# Recognition of an MqsA family antitoxin by a helical minibinder

The starting design is a 78-residue minibinder that lays its third and fourth helices against a bacterial type II toxin-antitoxin system antitoxin of the MqsA family. All structures and outcomes described here are computed, and none has been measured.

Target: MSDTSQICPICGGKKTKGKTTLSADLGSGVVVVREVEATICSQCGEEWIDDATARKLEDIVNDARVRQLQVEVAAMK

Starting design: SKYKEKVKETLKEAAEILREQGYKDAAELVEEFAERVDEGETKQEILLEFIQQAKKLSFREQTEVKKFLTEIREAMND

Predicted complex (target, then binder):
Amino acid sequence: MSDTSQICPICGGKKTKGKTTLSADLGSGVVVVREVEATICSQCGEEWIDDATARKLEDIVNDARVRQLQVEVAAMK
Amino acid sequence: SKYKEKVKETLKEAAEILREQGYKDAAELVEEFAERVDEGETKQEILLEFIQQAKKLSFREQTEVKKFLTEIREAMND
Repeated sequence: MSDTSQICPICGGKKTKGKTTLSADLGSGVVVVREVEATICSQCGEEWIDDATARKLEDIVNDARVRQLQVEVAAMK
Repeated sequence: SKYKEKVKETLKEAAEILREQGYKDAAELVEEFAERVDEGETKQEILLEFIQQAKKLSFREQTEVKKFLTEIREAMND
């Protein structure tokens, strides 16, 4: 179950909705995914993604790995 | 300290759940972290180190592992 609290479990700060850029190392390449929806702790900066977003990210990464891309820059929308 | 033993128990239970769900790398990471809880000086240090270790996992596994943070924090305050 994704974290629905507005409170960061690490530091107790407030989490607010935002967008971030995440990357994954494929070993032989890298995938950068822009415009990822997340909640971001205003105090410690930790970024929290929900299950649906994590699934989409994994699909993007797996597709890049299967296609043996050396560099891929994608956007979530 | 007393809360560290409860945290270790919580982490070992989390690892069993993760392994049953097929998240083998996540389970191994959590098991290894459970053996190192005593090295943390403060509750905050333990939580931050857990997150740092979790970043080694795939995005899906990170999300699954981070779901246990609330339980770990509660174990520290019990």

From the binder's third helix, L47, L48 and I51 rest on I10 in a target loop, while K55 forms a salt bridge with target E46. On the fourth helix, binder F59 meets target L22, A24, L57 and V61, and R60 lies against target R55 and E58. Farther along, binder K66 and K67 pair with target E46 and D51, and L69 and R73 reach target P9.

Each trial mutates the best design so far, called the reference, and is judged against it. Mutated positions always belong to the binder.

## Trial 1: S to I at position 58, R to K at position 60

Together these mutations are predicted to be deleterious. In the reference, the binder's loop residue S58 grazes target E58, and R60 hydrogen-bonds to E58 through the backbone. The variant has no reliable pose, so its contacts cannot be read. A branched hydrocarbon may suit this polar spot poorly, or lysine may be an inadequate substitute for arginine. Neither is kept.

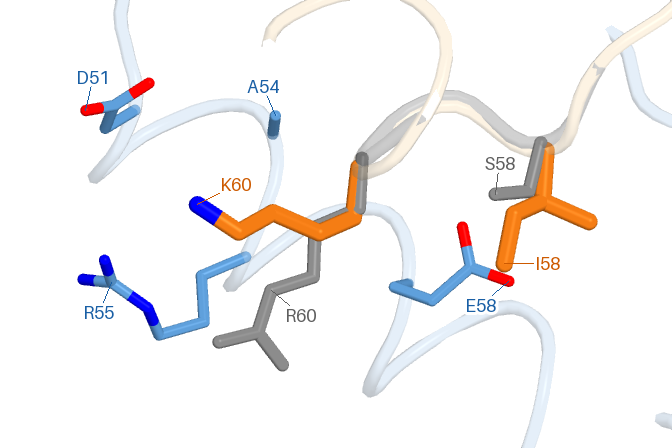
S to I at position 58 and R to K at position 60 near target D51, A54, R55 and E58, with old side chains gray, new ones orange and target residues blue. Each close-up shows one of several predicted models, with close polar atoms joined by dashes; the text counts only contacts that most of the models share.

## Trial 2: Q to N at position 21, T to D at position 70

The modelled interface improves. Position 21, in the first helix, has no lasting target contact as either amide. Binder D70 brushes target P9, which threonine did not steadily reach, and K66 gains packing against target E46. These small shifts do not clearly explain the gain. Both mutations enter the reference.

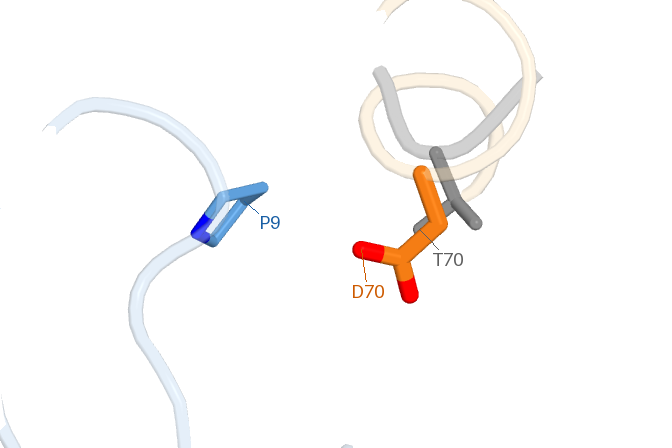
T to D at position 70, beside target P9.

## Trial 3: E to Q at position 64, D to P at position 70

This pair is predicted to be neutral. Binder Q64 replaces an acid-to-acid approach with a hydrogen bond to target D51, and P70 sits more fully against target P9. Both look helpful, but proline within a helix sacrifices a backbone hydrogen bond, which could offset them. The reference stands.

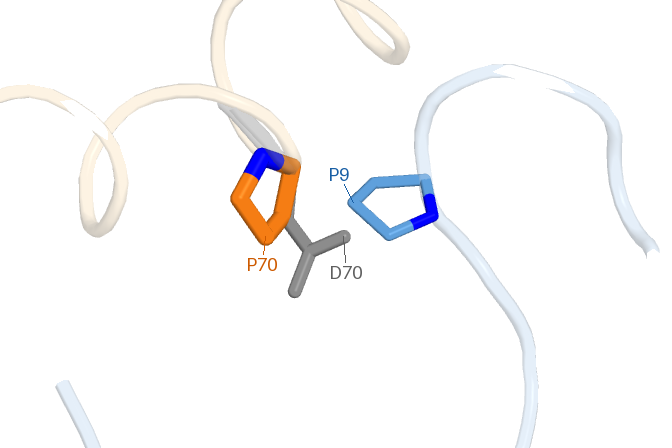
D to P at position 70, with target P9.

## Trial 4: I to A at position 51

On its own, this mutation is predicted to be beneficial. The isoleucine lay against target I10, whereas the alanine contacts target E46, and binder L69 now reaches I10. A small, helix-favoring side chain may let the binder settle more comfortably against the loop. A51 is carried forward.

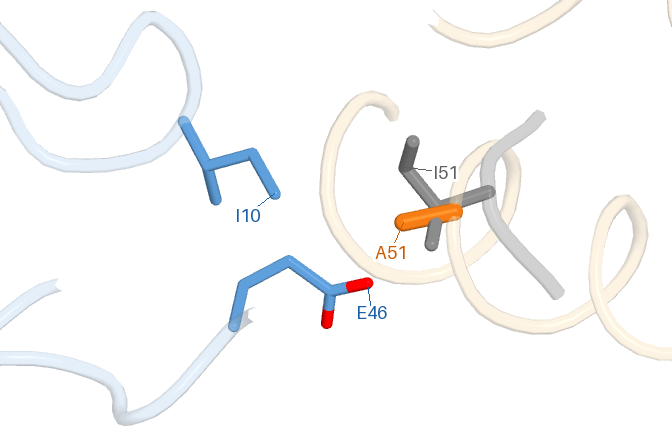
I to A at position 51, between target I10 and E46.

## Trial 5: L to M at position 29, L to T at position 48

With these mutations, the modelled interface improves. Position 29, in the second helix, stays clear of the target. At position 48, threonine only skims the target I10 that leucine pressed against. Less bulk near I10 may help, although an indirect effect of M29 is also possible. The variant becomes the reference.

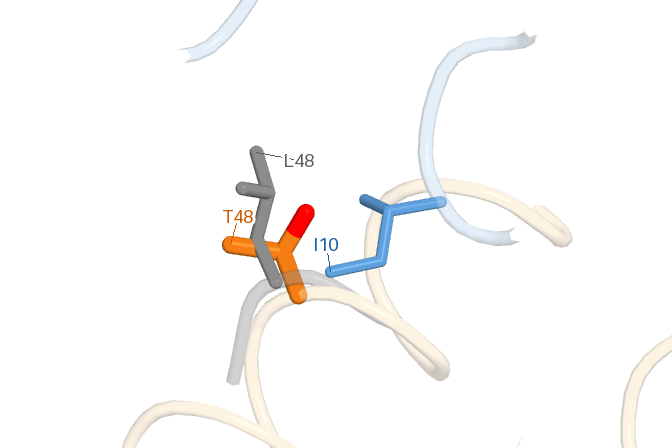
L to T at position 48, next to target I10.

## Trial 6: E to N at position 61, V to A at position 65, R to H at position 73

The combination is predicted to be beneficial. Positions 61 and 65 make no persistent target contact before or after, and H73 rests on target P9 as arginine did. Binder F59 adds packing against target E58, suggesting a subtle adjustment of the fourth helix that cannot be traced to one mutation. All three are retained.

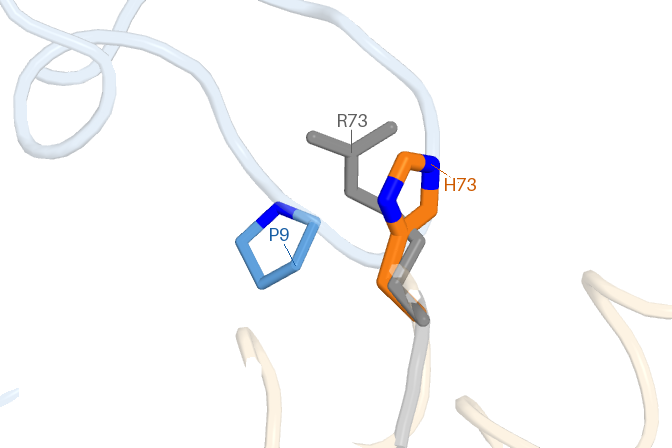
R to H at position 73, alongside target P9.

## Trial 7: K to Q at position 55, F to Q at position 59

The modelled interface deteriorates sharply, and no dependable pose emerges. Glutamine lacks the charge with which binder K55 paired with target E46. It is also a poor replacement for the F59 ring, which covered a largely nonpolar patch including target L22, A24, I49, L57 and V61. Either loss could be responsible, and the reference keeps both residues.

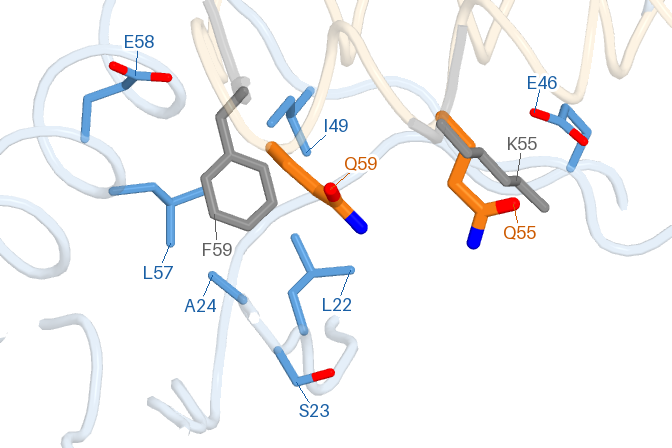
K to Q at position 55 and F to Q at position 59, overlaid on the reference pose with target L22, A24, E46, I49 and L57.

## Trial 8: A to V at position 34, Q to R at position 44, E to Q at position 64

The predicted effect is neutral. Position 34 remains away from the interface. Binder Q44 sat against target I10 and C11, while the longer arginine makes only glancing contact with these and target C44. Q64 again hydrogen-bonds to target D51, and again the design gains nothing overall, perhaps because the changes cancel. None is adopted.

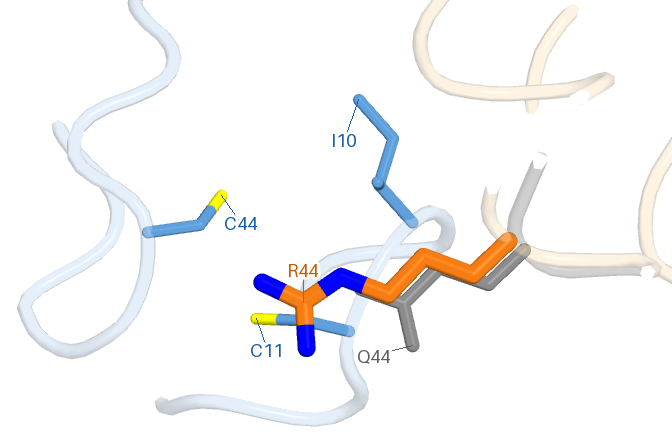
Q to R at position 44, near target I10, C11 and C44.

## Trial 9: R to K at position 60, K to F at position 67

These mutations are predicted to be strongly deleterious. In the current reference, binder R60 forms a salt bridge with target E58. Lysine preserves the packing and backbone hydrogen bond but loses that bridge and approaches the positive target R55. F67 gives up the salt bridge to target D51 without finding another partner, and F59 slips off target V61. Lost charge pairing is a plausible cause, and the variant is set aside.

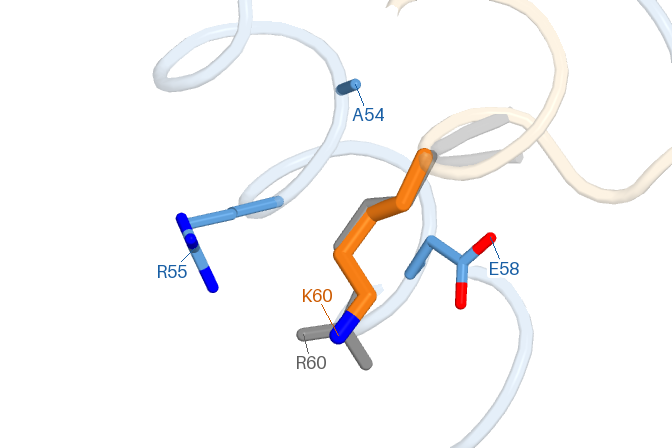
R to K at position 60, facing target A54, R55 and E58.

## Trial 10: L to V at position 47, T to Q at position 48

Here the modelled interface deteriorates. Binder V47 still meets target I10, and Q48 packs against it more than threonine did. However, binder Q44 loses I10 and F59 loses target E58. A shorter residue at 47 and a longer one at 48 may seat the binder differently. The reference is unchanged.

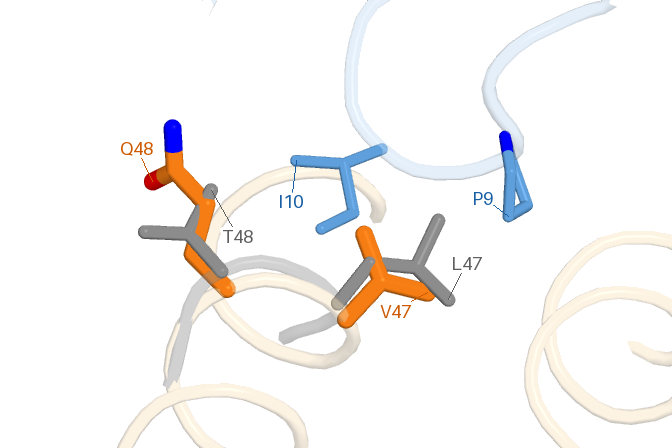
L to V at position 47 and T to Q at position 48, by target P9 and I10.

## Trial 11: S to K at position 58, R to Y at position 60

A strongly deleterious effect is predicted, with no trustworthy pose. Both original residues engage target E58, serine by a hydrogen bond and arginine by a salt bridge and a backbone hydrogen bond. Tyrosine cannot supply the charge, and a lysine at 58 apparently does not compensate. Both mutations are dropped.

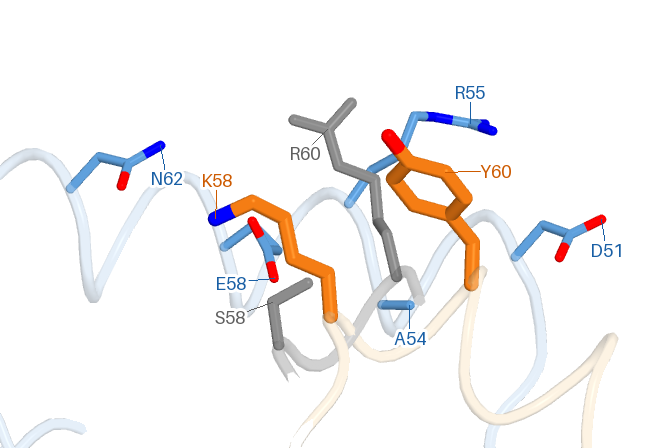
S to K at position 58 and R to Y at position 60, superimposed on the reference pose near target A54, R55 and E58.

## Trial 12: K to L at position 55, R to H at position 60

The modelled interface deteriorates severely, leaving the binder's placement uncertain. Leucine is uncharged, and histidine is short and mostly neutral, so neither is likely to sustain the original salt bridges to target E46 and E58, respectively. Their separate costs are unknown. Binder K55 and R60 stay.

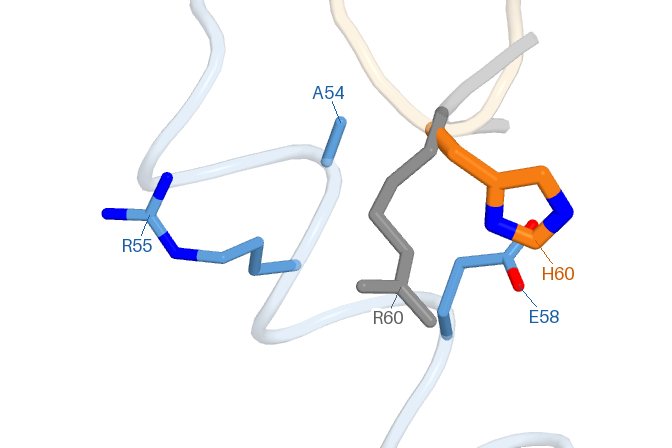
R to H at position 60, placed on the reference pose with target A54, R55 and E58.

## Trial 13: R to K at position 60, K to V at position 67

This variant is predicted to be deleterious. Binder K60 now reproduces arginine's contacts, including the salt bridge to target E58, while V67 loses the bridge to target D51. The preserved bridge may explain why the decline is milder than in trial 9. The contacts point toward position 67, though lysine at 60 may also carry a cost. The reference holds.

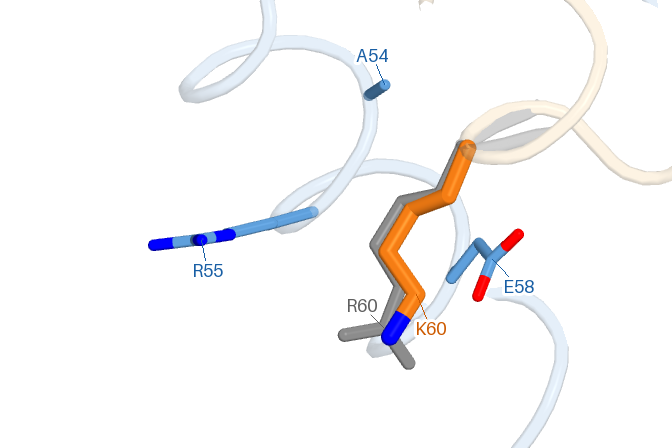
R to K at position 60, against target A54, R55 and E58.

## Trial 14: E to A at position 64, K to R at position 66

The modelled interface deteriorates with this pair. Binder A64 removes the like-charge approach to target D51. R66 keeps the salt bridge to target E46, the hydrogen bond to the E47 backbone and the contact with W48, but no longer packs on E46. Binder T63 also loses its hydrogen bond to the backbone of target I49, suggesting a disturbed fit along the helix. Neither mutation is carried forward.

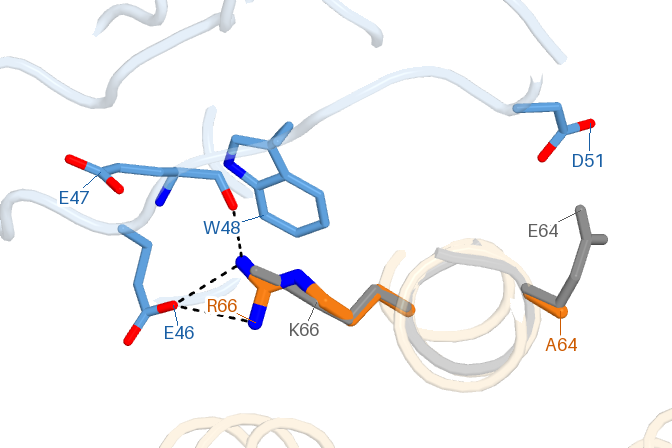
E to A at position 64 and K to R at position 66, with target E46, E47, W48 and D51.

## Trial 15: L to F at position 47

This single mutation is predicted to be strongly deleterious. Leucine rested on target I10, while phenylalanine reaches both I10 and P9, and binder D70 gains a salt bridge to target K15. The added contacts do not explain the decline, though the rigid ring may fit the loop poorly. L47 remains.

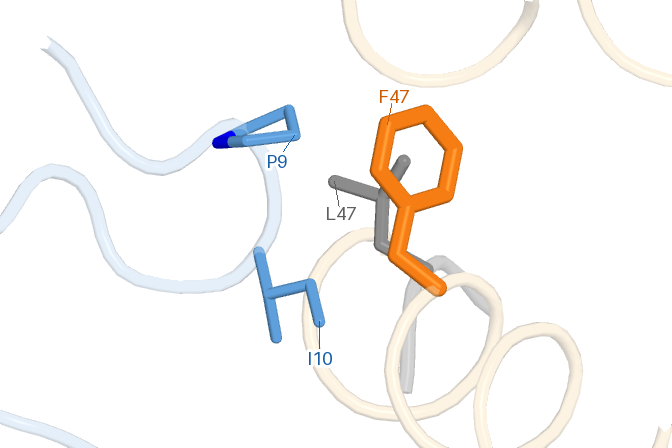
L to F at position 47, beside target P9 and I10.

## Trial 16: Q to G at position 44, A to H at position 51, S to A at position 58

The modelled interface deteriorates greatly, and the pose becomes unreliable. Glycine removes the side chain that lay on target I10 and C11, histidine adds bulk where alanine lightly touched target I10 and E46, and alanine at 58 lacks the hydroxyl that can bond to target E58. Any of these could contribute, and none is kept.

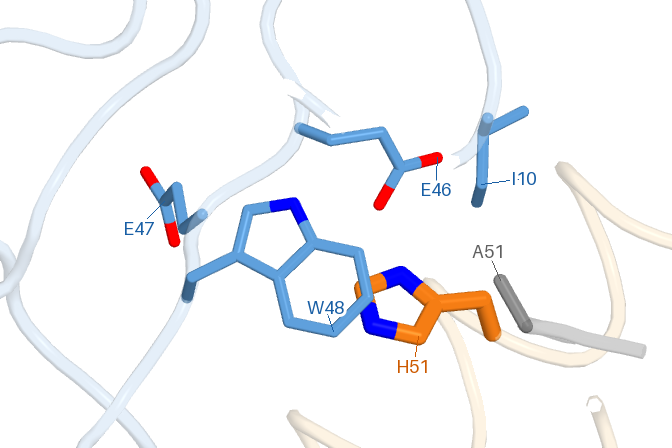
A to H at position 51, near target I10, E46, E47 and W48.

## The final design

The best design is the reference established in trial 6. Its modelled interface is confident and greatly improved over the start, and it carries N21, M29, T48, A51, N61, A65, D70 and H73.

Final design: SKYKEKVKETLKEAAEILRENGYKDAAEMVEEFAERVDEGETKQEILTEFAQQAKKLSFRNQTEAKKFLDEIHEAMND

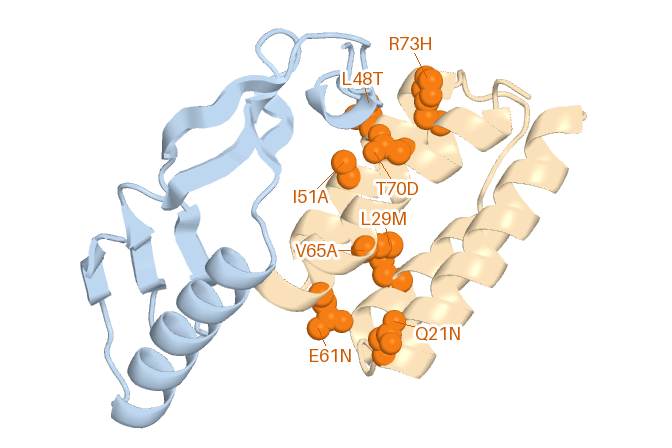
The final complex, with the target pale blue, the binder pale orange and side chains that differ from the start as orange spheres.

## What this target wants from a binder

The predictions favor a large hydrophobic residue, binder F59, on the patch around target L22, A24 and L57, with positive side chains meeting the nearby acids: K55 and K66 at target E46, R60 at E58, and K67 at D51. Binder S58 and T63 add hydrogen bonds to target E58 and the I49 backbone. These preferences are inferred from contacts and combined mutations, so their individual weights are uncertain.

At the target's P9 and I10 loop, the predictions favor moderate size: leucine at binder position 47 and alanine at 51, both supported by single mutations, accompanied by Q44 and T48. Binder L69, D70 and H73 cover P9, with L69 also on target W48.

The changes to avoid, by these predictions, are phenylalanine at 47, extra bulk at 51, a polar replacement for F59, and loss of the positive charges. Even swaps between lysine and arginine deserve caution, and neither added contacts nor relief of the like-charge approach at 64 ensures a better modelled interface.